Biochemist: The target is a PTS EIIB type-1 domain-containing protein from Pasteurellaceae, possibly just one domain of it: MFGLFKKTTKTESNETLPIDPADLLKALGGEGNIEQISSCITRLRAKLKDLSKVDSEALKTLGAAEVVNVSSGVQAIFGPLSADYAQALNKLLTKE

The starting design is a 63-residue minibinder: PSEEVLQEKRLIINYVRGQKSPIHRRAHRILRAMSDYEFDRLYNAYPHSRLEAFIMEVVRYGQ

A model of the two together, with the target as the first chain:
């Protein structure tokens, strides 16, 4: 478990994320697949319509240490960046 | 406590153990002494906190 949280060396400030949130959206099956995005302390939580559209390997490539399937969606363990990613996804979803 | 909460405790312990600051070292000591039940209560009080903000709550709890 230790050392599974990857933080990119390119993160210079809190204003720039290591990845493009559009890539997260795509990995979760696209905007139309997402019912709710939230976070807990170490996890990005996605309530989804169709779990078969989730690309778990893409989430891991984006930095998730683990992707956990739950009955209503997925939880991606991004560690300290989880809340930032949830915030970015929610902004993307509300801007159309 | 649920398996999700117990995994959260382990992940946070591993994170603070890898940090060098006095705050994180203190949080590590407090988390090691905290029962799984005490952790579950604290976790549920701050379910949407960012990781570093939650660590500050751990330190505050141990005062």
């Amino acid at each position: 478990m230790f050392g599974l949280f990857k933080k990119t060396t390119k993160t210079e400030s809190n204003e720039t994320l290591p990845i493009d949130p559009a890539d997260l959206l795509k990995a979760l099956g696209g905007e139309g697949n997402i019912e709710q995005i939230s976070s807990c302390i170490t996890r990005l939580r996605a309530k989804l319509k169709d779990l078969s559209k989730v690309d778990s390997e893409a989430l891991k490539t984006l930095g998730a240490a683990e992707v956990v399937n739950v009955s209503s969606g997925v939880q991606a363990i991004f560690g300290p960046l989880s809340a930032d990613y949830a915030q970015a996804l929610n902004k993307l979803l509300t801007k159309e | 406590p649920s398996e999700e909460v117990l995994q959260e405790k382990r992940l946070i312990i591993n994170y603070v153990r890898g940090q060098k600051s006095p705050i994180h070292r203190r949080a590590h000591r407090i988390l090691r002494a905290m029962s799984d039940y005490e952790f579950d209560r604290l976790y549920n009080a701050y379910p949407h906190s960012r990781l570093e903000a939650f660590i500050m709550e751990v330190v505050r709890y141990g005062q």

How does it sit?

Structural biologist: Every structure and ranking here comes from prediction rather than measurement. On the binder's first helix, Glu4 and Glu8 form salt bridges with target Arg45 and Arg43 respectively, Gln7 hydrogen-bonds to target Arg43 and Glu66, and Leu11 rests on target Thr42 and Ile77. Binder Ile12, Tyr43, Leu51 and Phe54 gather around Ile41 in a target loop, while Arg50, in a binder loop, pairs with target Asp84.

Biochemist: That design is our first reference. One variant carries p.Gln7Ala, p.Leu11Ile and p.Arg50Met, at three of the contacts you describe. How should it rank?

Structural biologist: Far below the reference in predicted binding. No reliable pose emerges. Alanine cannot make glutamine's hydrogen bonds, nor methionine a salt bridge, but any of the three could contribute.

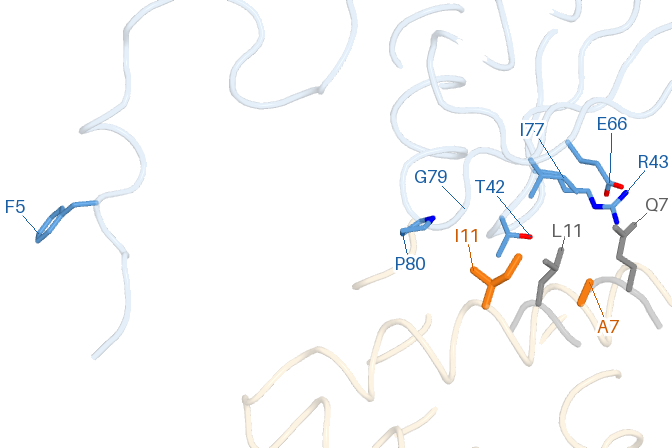
Binder p.Leu11Ile and p.Gln7Ala near target Thr42, Arg43, Glu66 and Ile77, with old side chains gray, new ones orange and target residues blue. Each close-up shows one of several predicted models, with close polar atoms joined by dashes; some don't hold up in repeat predictions, and the text doesn't count them.

Biochemist: Binder Arg10 has no steady partner, Tyr46 grazes target Ile41, and Arg50 meets target Ala83 and Asp84. Do p.Arg10Gln, p.Tyr46Ile and p.Arg50His together strengthen binding?

Structural biologist: No, predicted binding gets weaker, and the placement is uncertain. Histidine, shorter and mostly neutral, may be a poor partner for the target aspartate, though its effect is not isolated.

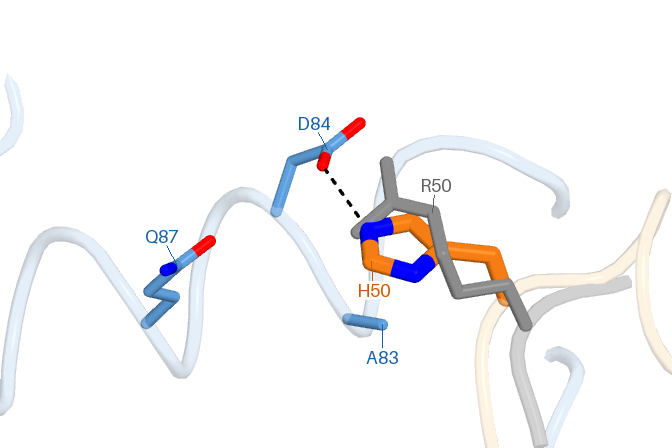
Binder p.Arg50His beside target Ala83, Asp84 and Gln87.

Biochemist: Take p.Glu4Val, p.Leu11Met and p.His48Tyr, where the old residues meet target Arg45, target Thr42 and Ile77, and the backbone of target Ser39, respectively. Is this variant tighter or looser?

Structural biologist: Much looser, as modelled. With no dependable pose, I cannot tell whether the salt bridge, the packing or the hydrogen bond matters most.

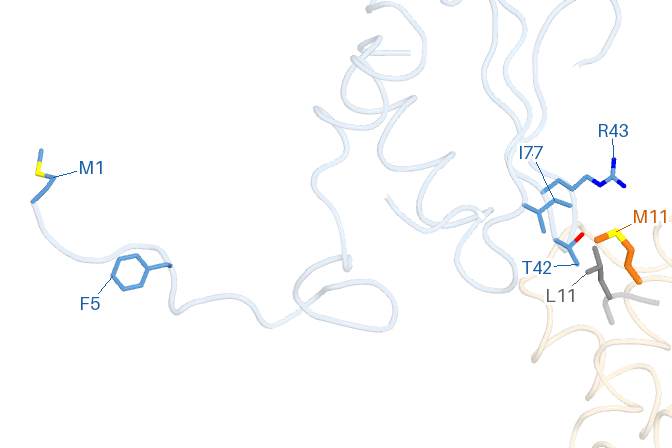
Binder p.Leu11Met among target Phe5, Thr42, Arg43 and Ile77.

Biochemist: Binder Ser49 brushes target Cys40 and Ile41. Does changing it along with the Leu11 and Arg50 contacts, through p.Leu11Asn, p.Ser49Leu and p.Arg50Pro, leave binding intact?

Structural biologist: No, it severely impairs predicted binding, leaving no clear arrangement. Asparagine puts a polar group into a largely nonpolar contact, and proline restricts the loop backbone, so both are plausible causes.

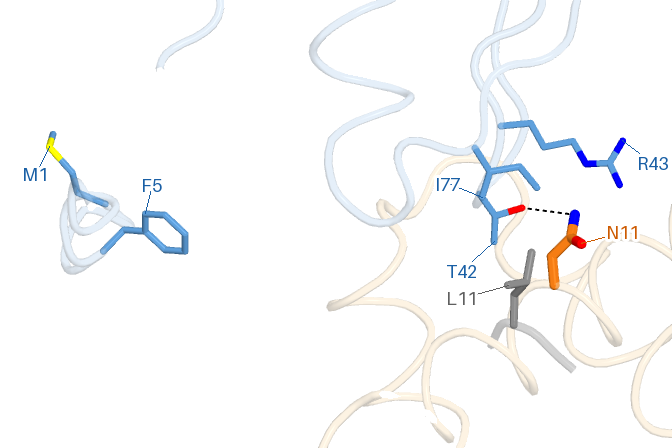
Binder p.Leu11Asn with target Phe5, Thr42, Arg43 and Ile77.

Biochemist: Binder Glu8 bonds with target Thr42 and Arg43, while Ile12 and, faintly, Tyr46 touch target Ile41. What would you expect from p.Glu8Tyr, p.Ile12Val and p.Tyr46Trp?

Structural biologist: Expect much weaker binding, likely. The new contacts are unresolved, but tyrosine lacks the charge that complements the target arginine, and the other mutations may spoil the fit around target Ile41.

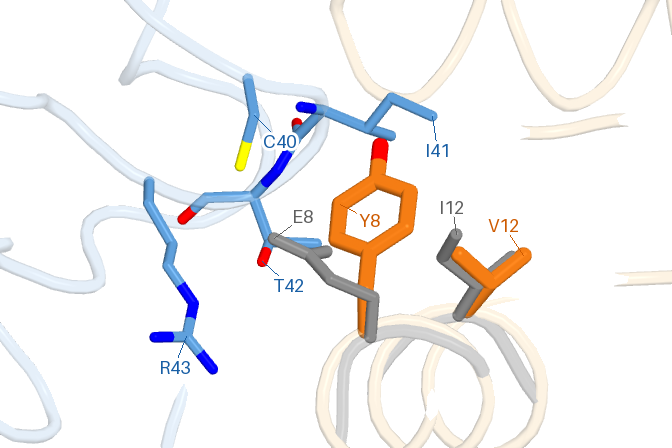
Binder p.Glu8Tyr and p.Ile12Val laid onto the reference pose, near target Ile41, Thr42 and Arg43.

Biochemist: Pro47, in the binder loop, only skims target Ser39, Cys40 and Ile41. Where does p.Pro47Glu rank?

Structural biologist: Above the reference in predicted binding, so it becomes the new reference. Glu47 forms a salt bridge with target Arg45 and a backbone-to-backbone hydrogen bond with target Ile41. Glutamate offers a negative charge, a backbone NH and more flexibility than proline, which probably helps the loop fit this basic patch.

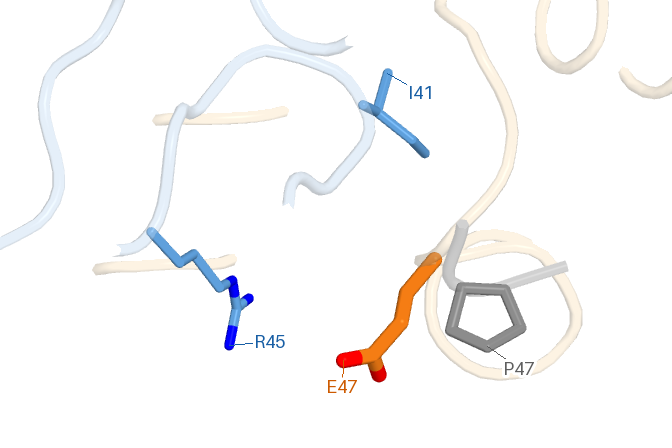
Binder p.Pro47Glu beside target Ile41 and Arg45.

Biochemist: With Glu47 carried forward, binder Arg50 still lies against target Ala83 and pairs with target Asp84. Does p.Arg50Ser strengthen binding?

Structural biologist: No, computed binding weakens. Serine loses the salt bridge and hardly reaches target Ala83, and the backbone bond between binder Glu47 and target Ile41 disappears. The long side chain may help hold the loop in position.

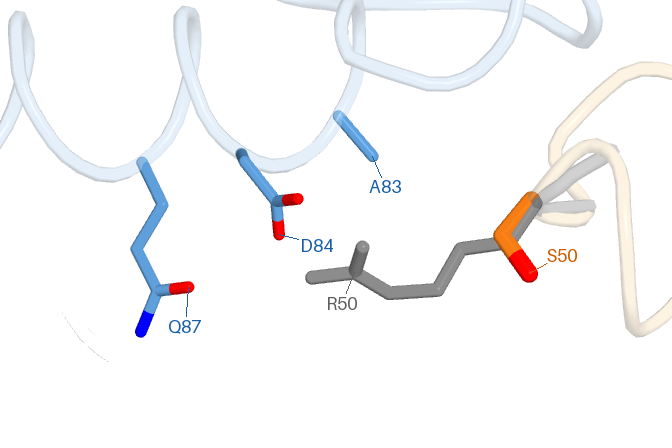
Binder p.Arg50Ser near target Ala83, Asp84 and Gln87.

Biochemist: Phe54, on the binder's fourth helix, presses against target Ile41. Is p.Phe54Leu tighter or looser than the reference?

Structural biologist: Looser, by prediction. Leucine still touches target Ile41, but three contacts vanish elsewhere: binder Glu4 against target Arg43, binder Gln7's bond to target Glu66, and binder Glu47's backbone bond. Perhaps the smaller side chain lets the binder settle differently.

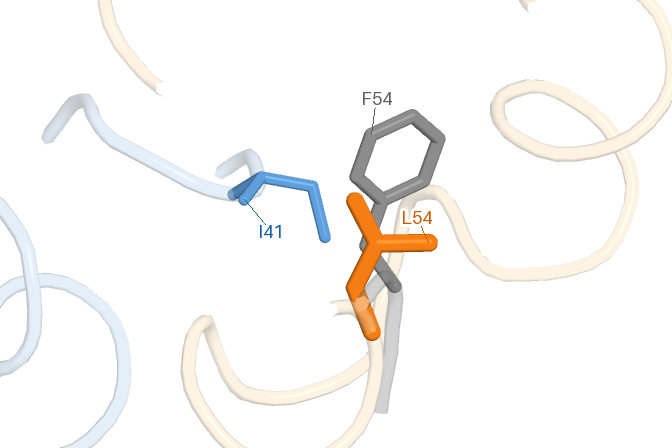
Binder p.Phe54Leu next to target Ile41.

Biochemist: Consider p.Glu8Ile, p.Ile12Leu and p.Arg50Ala, replacing partners of target Arg43, Ile41 and Asp84 respectively. Does binding stay intact?

Structural biologist: No, it is predicted to suffer badly, with no trustworthy pose. Removing two salt-bridging side chains is a likely burden, and reshaping binder position 12 could add to it.

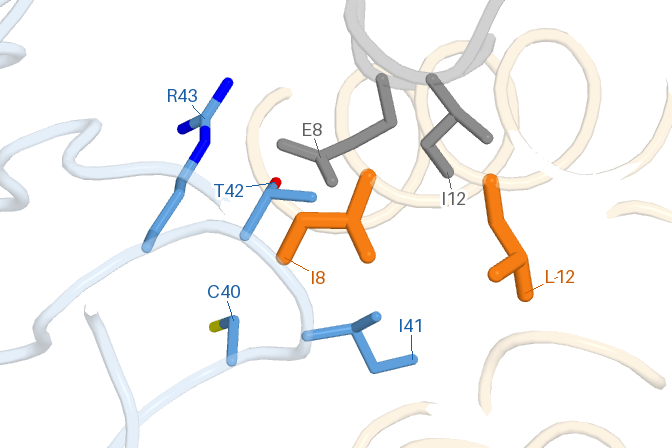
Binder p.Glu8Ile and p.Ile12Leu by target Cys40, Ile41, Thr42 and Arg43.

Biochemist: Binder His48 and Ser49 lightly touch the target stretch from Ser39 to Ile41, and Phe54 leans on that isoleucine. What should I expect from p.His48Tyr, p.Ser49Asn and p.Phe54Leu?

Structural biologist: Expect far weaker binding, probably. The binder cannot be placed with confidence. Since p.Phe54Leu alone costs less, the loop mutations seem to add harm.

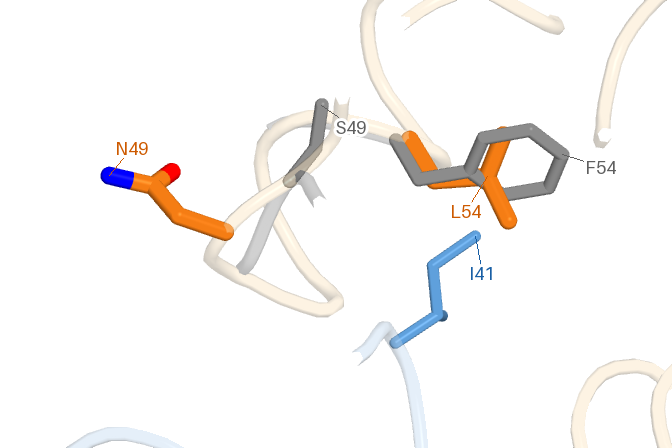
Binder p.Ser49Asn and p.Phe54Leu laid onto the reference pose around target Ile41.

Biochemist: How does a variant with p.Leu11Val, p.Arg50Tyr and p.Phe54Leu rank? The old residues' partners include target Ile77, Asp84 and Ile41, in that order.

Structural biologist: Far below the reference in modelled binding, and without a settled pose. Two hydrophobic side chains shrink and a charge goes, which may loosen several parts of the interface at once.

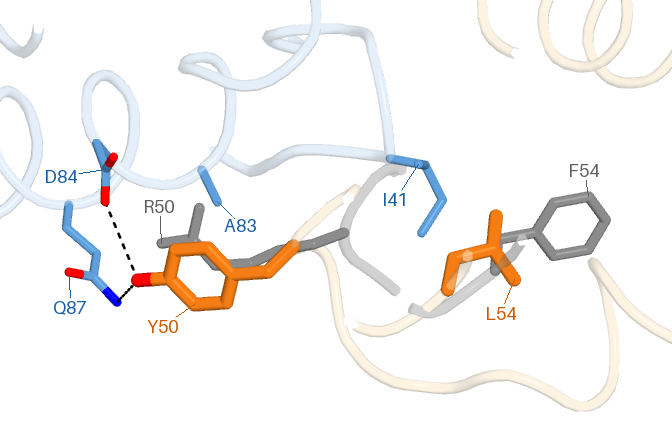
Binder p.Arg50Tyr and p.Phe54Leu with target Ile41, Ala83 and Asp84.

Biochemist: Binder Gln7 hydrogen-bonds to both target Arg43 and Glu66. Does p.Gln7Arg strengthen binding?

Structural biologist: No, predicted binding gets weaker. The new arginine sits close to target Arg43, and their repulsion probably outweighs the salt bridge that binder Glu4 gains with that same residue.

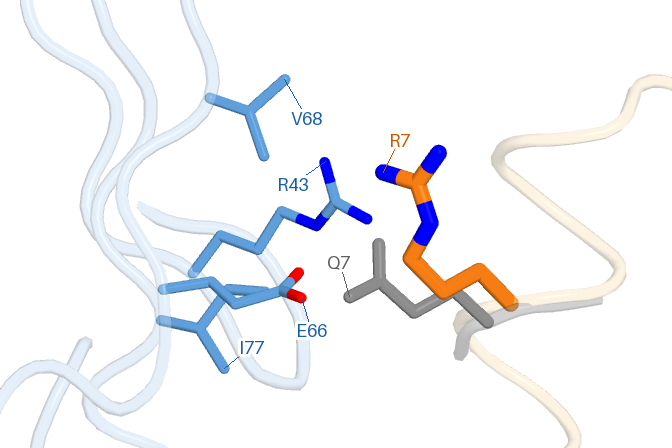
Binder p.Gln7Arg near target Arg43, Glu66, Val68 and Ile77.

Biochemist: Back at the contact with target Ala83 and Asp84, does p.Arg50Lys give a tighter or a looser binder?

Structural biologist: Looser, as computed. Lysine keeps both the packing and the salt bridge, although binder Glu4 no longer rests on target Arg43. The local contacts do not explain the drop, but positive charge alone seems insufficient here.

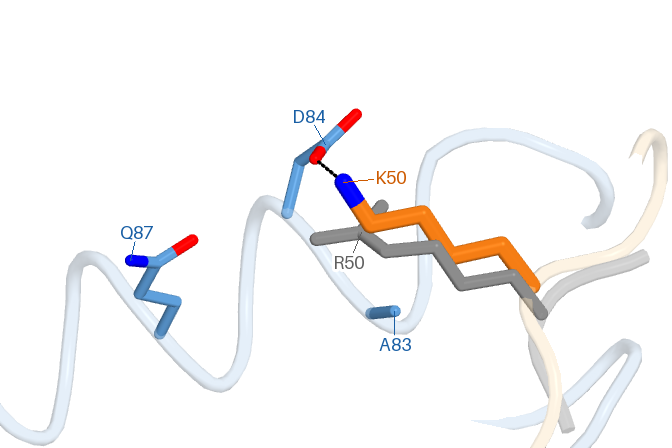
Binder p.Arg50Lys beside target Ala83, Asp84 and Gln87.

Biochemist: Binder Glu8 holds target Thr42 and Arg43, Tyr15 lies on target Pro80, and Tyr46 grazes target Ile41. Do p.Glu8Leu, p.Tyr15Met and p.Tyr46Val leave binding intact?

Structural biologist: No, they greatly impair predicted binding, and the geometry is uncertain. Leucine cannot reproduce glutamate's polar bonds, and aromatic rings often suit proline, so either loss might matter.

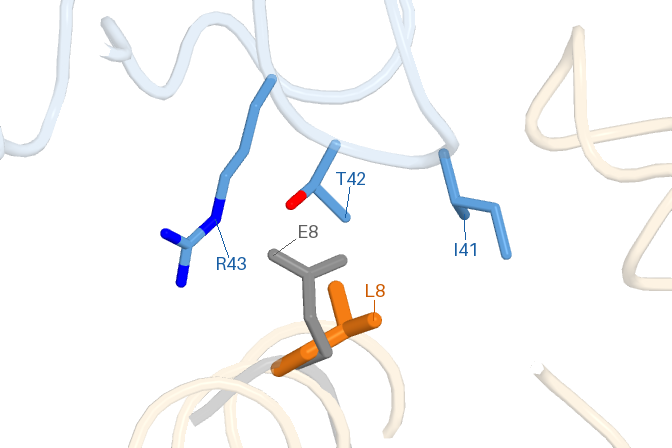
Binder p.Glu8Leu laid onto the reference pose by target Ile41, Thr42 and Arg43.

Biochemist: What would you expect from p.Glu4Asp, p.Glu8Lys and p.Phe54Met? The glutamates pair with target Arg45 and Arg43, and the phenylalanine covers target Ile41.

Structural biologist: Much weaker binding is expected. There is no convincing pose to inspect, but lysine would bring positive charge toward target Arg43. That reversal is my main suspect, though unproven among three mutations.

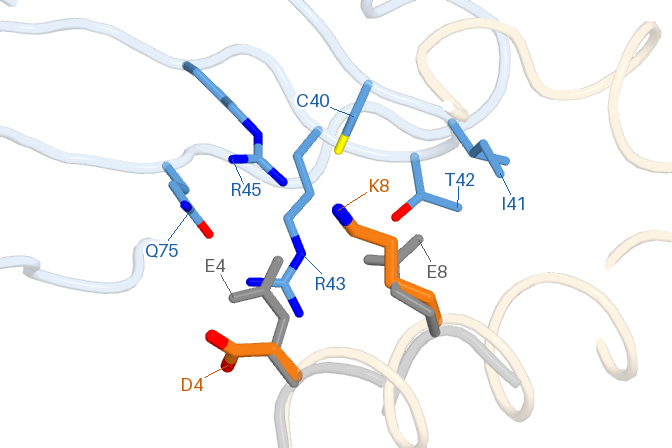
Binder p.Glu8Lys and p.Glu4Asp laid onto the reference pose near target Thr42, Arg43 and Arg45.

Biochemist: Along the first helix, p.Gln7Arg, p.Leu11Phe and p.Tyr15Leu replace partners of target Arg43, Ile77 and Pro80 respectively. Where does this variant rank?

Structural biologist: Far below the reference in predicted binding, with its position unresolved. It fares worse than p.Gln7Arg alone, suggesting that the packing changes compound the charge problem.

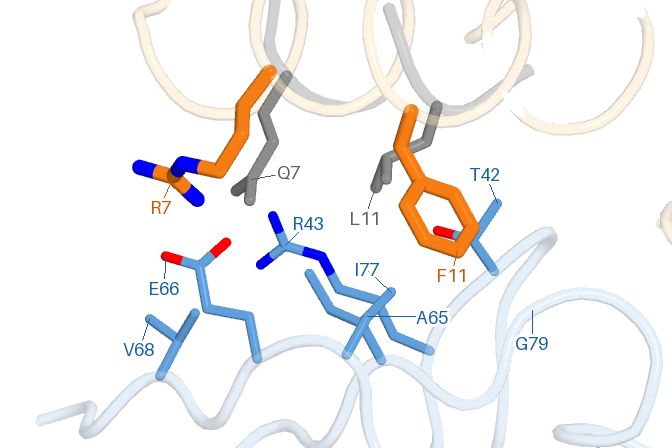
Binder p.Leu11Phe and p.Gln7Arg among target Thr42, Arg43, Glu66 and Ile77.

Biochemist: Binder Glu4 touches target Arg43 and pairs with target Arg45, loop residue Lys20 has no steady partner, and Tyr46 skims target Ile41. Do p.Glu4Val, p.Lys20Arg and p.Tyr46Phe strengthen binding?

Structural biologist: Yes, they greatly strengthen predicted binding, and all three join the reference. The pose shifts, with Val4 nestling against target Glu66, Val68 and Ile77. Binder Glu8 gains packing with target Ile77, Tyr43 a hydrogen bond to target Arg43, and Ser49 a backbone bond with target Ile41. Meanwhile binder Gln7 loses both hydrogen bonds, and Leu11 leaves target Thr42.

Binder Arg20 and Phe46 gain no contacts, so valine finding a hydrophobic patch on the target's strands is a tempting explanation. However, it is never isolated, and it also appears in the much poorer variant with p.Leu11Met and p.His48Tyr.

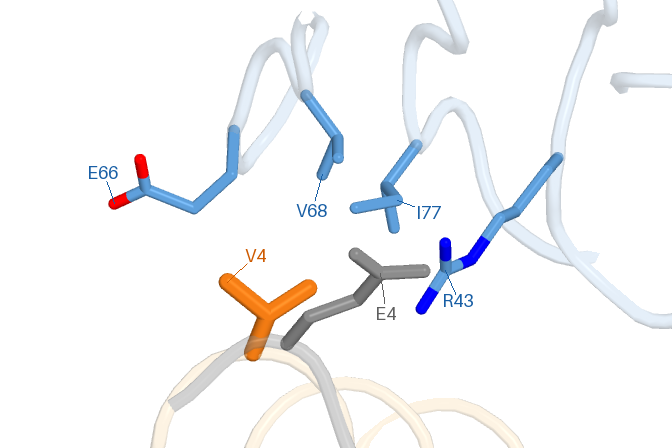
Binder p.Glu4Val near target Arg43, Glu66, Val68 and Ile77, with the old binder laid onto the new pose.

Biochemist: Binder Gln7 now only brushes target Ala65 and Glu66, and binder Asn14 and Ala53 make no lasting contact. Is a variant with p.Gln7Leu, p.Asn14Asp and p.Ala53Glu tighter or looser?

Structural biologist: Tighter, by prediction, and it becomes the reference. Leu7 lies against target Ala65 and Glu66, plausibly extending the nonpolar contact beside binder Val4 where glutamine no longer bonds. Neither new acid finds a steady partner, but their charge could still contribute.

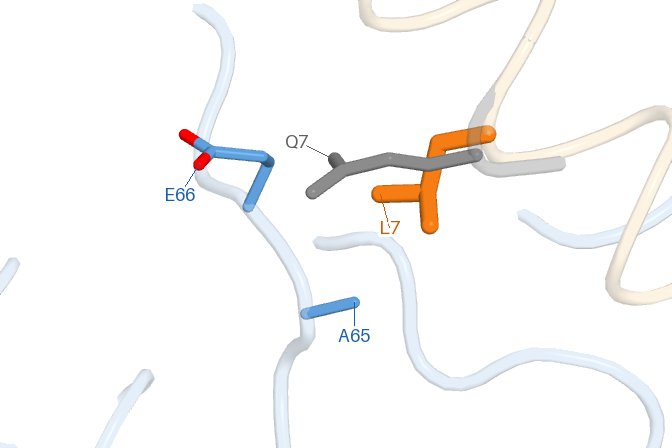
Binder p.Gln7Leu beside target Ala65 and Glu66.

Biochemist: Which design is best overall?

Structural biologist: This one, combining p.Glu4Val, p.Gln7Leu, p.Asn14Asp, p.Lys20Arg, p.Tyr46Phe, p.Pro47Glu and p.Ala53Glu. Its interface is confidently modelled, and its predicted binding is far better than the start's. Its sequence is: PSEVVLLEKRLIIDYVRGQRSPIHRRAHRILRAMSDYEFDRLYNAFEHSRLEEFIMEVVRYGQ

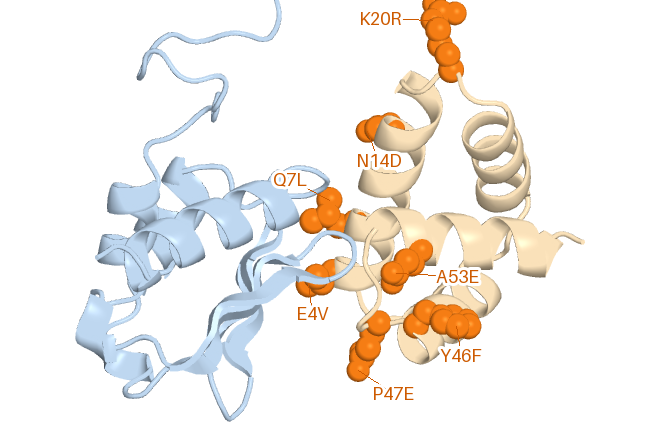
The whole final complex, with the target pale blue, the binder pale orange and side chains that differ from the start as orange spheres.

Biochemist: So what does this target want from a binder?

Structural biologist: The predictions favor a hydrophobic enclosure for target Ile41, built from binder Ile12, Tyr43, Leu51 and Phe54, with phenylalanine preferred over leucine at 54. Binder Tyr15 and Leu51 cover target Pro80. In the final pose, aliphatic side chains at binder positions 4 and 7 suit the patch formed by target Ala65, Glu66, Val68 and Ile77.

They also favor glutamate at binder position 8, facing target Thr42 and Arg43, and a loop able to make backbone hydrogen bonds, from Ser49 to target Ile41 and from Glu47 to target Arg45. Glutamate over proline at 47 is the only gain shown in isolation, though its salt bridge is absent from the final interface.

They disfavor positive charge near target Arg43 and, in the earlier pose, replacing binder Arg50 even with lysine. Every variant altering binder Glu8 or Leu11 fares much worse, but always alongside other mutations, so keeping those two is a precaution rather than a proven requirement.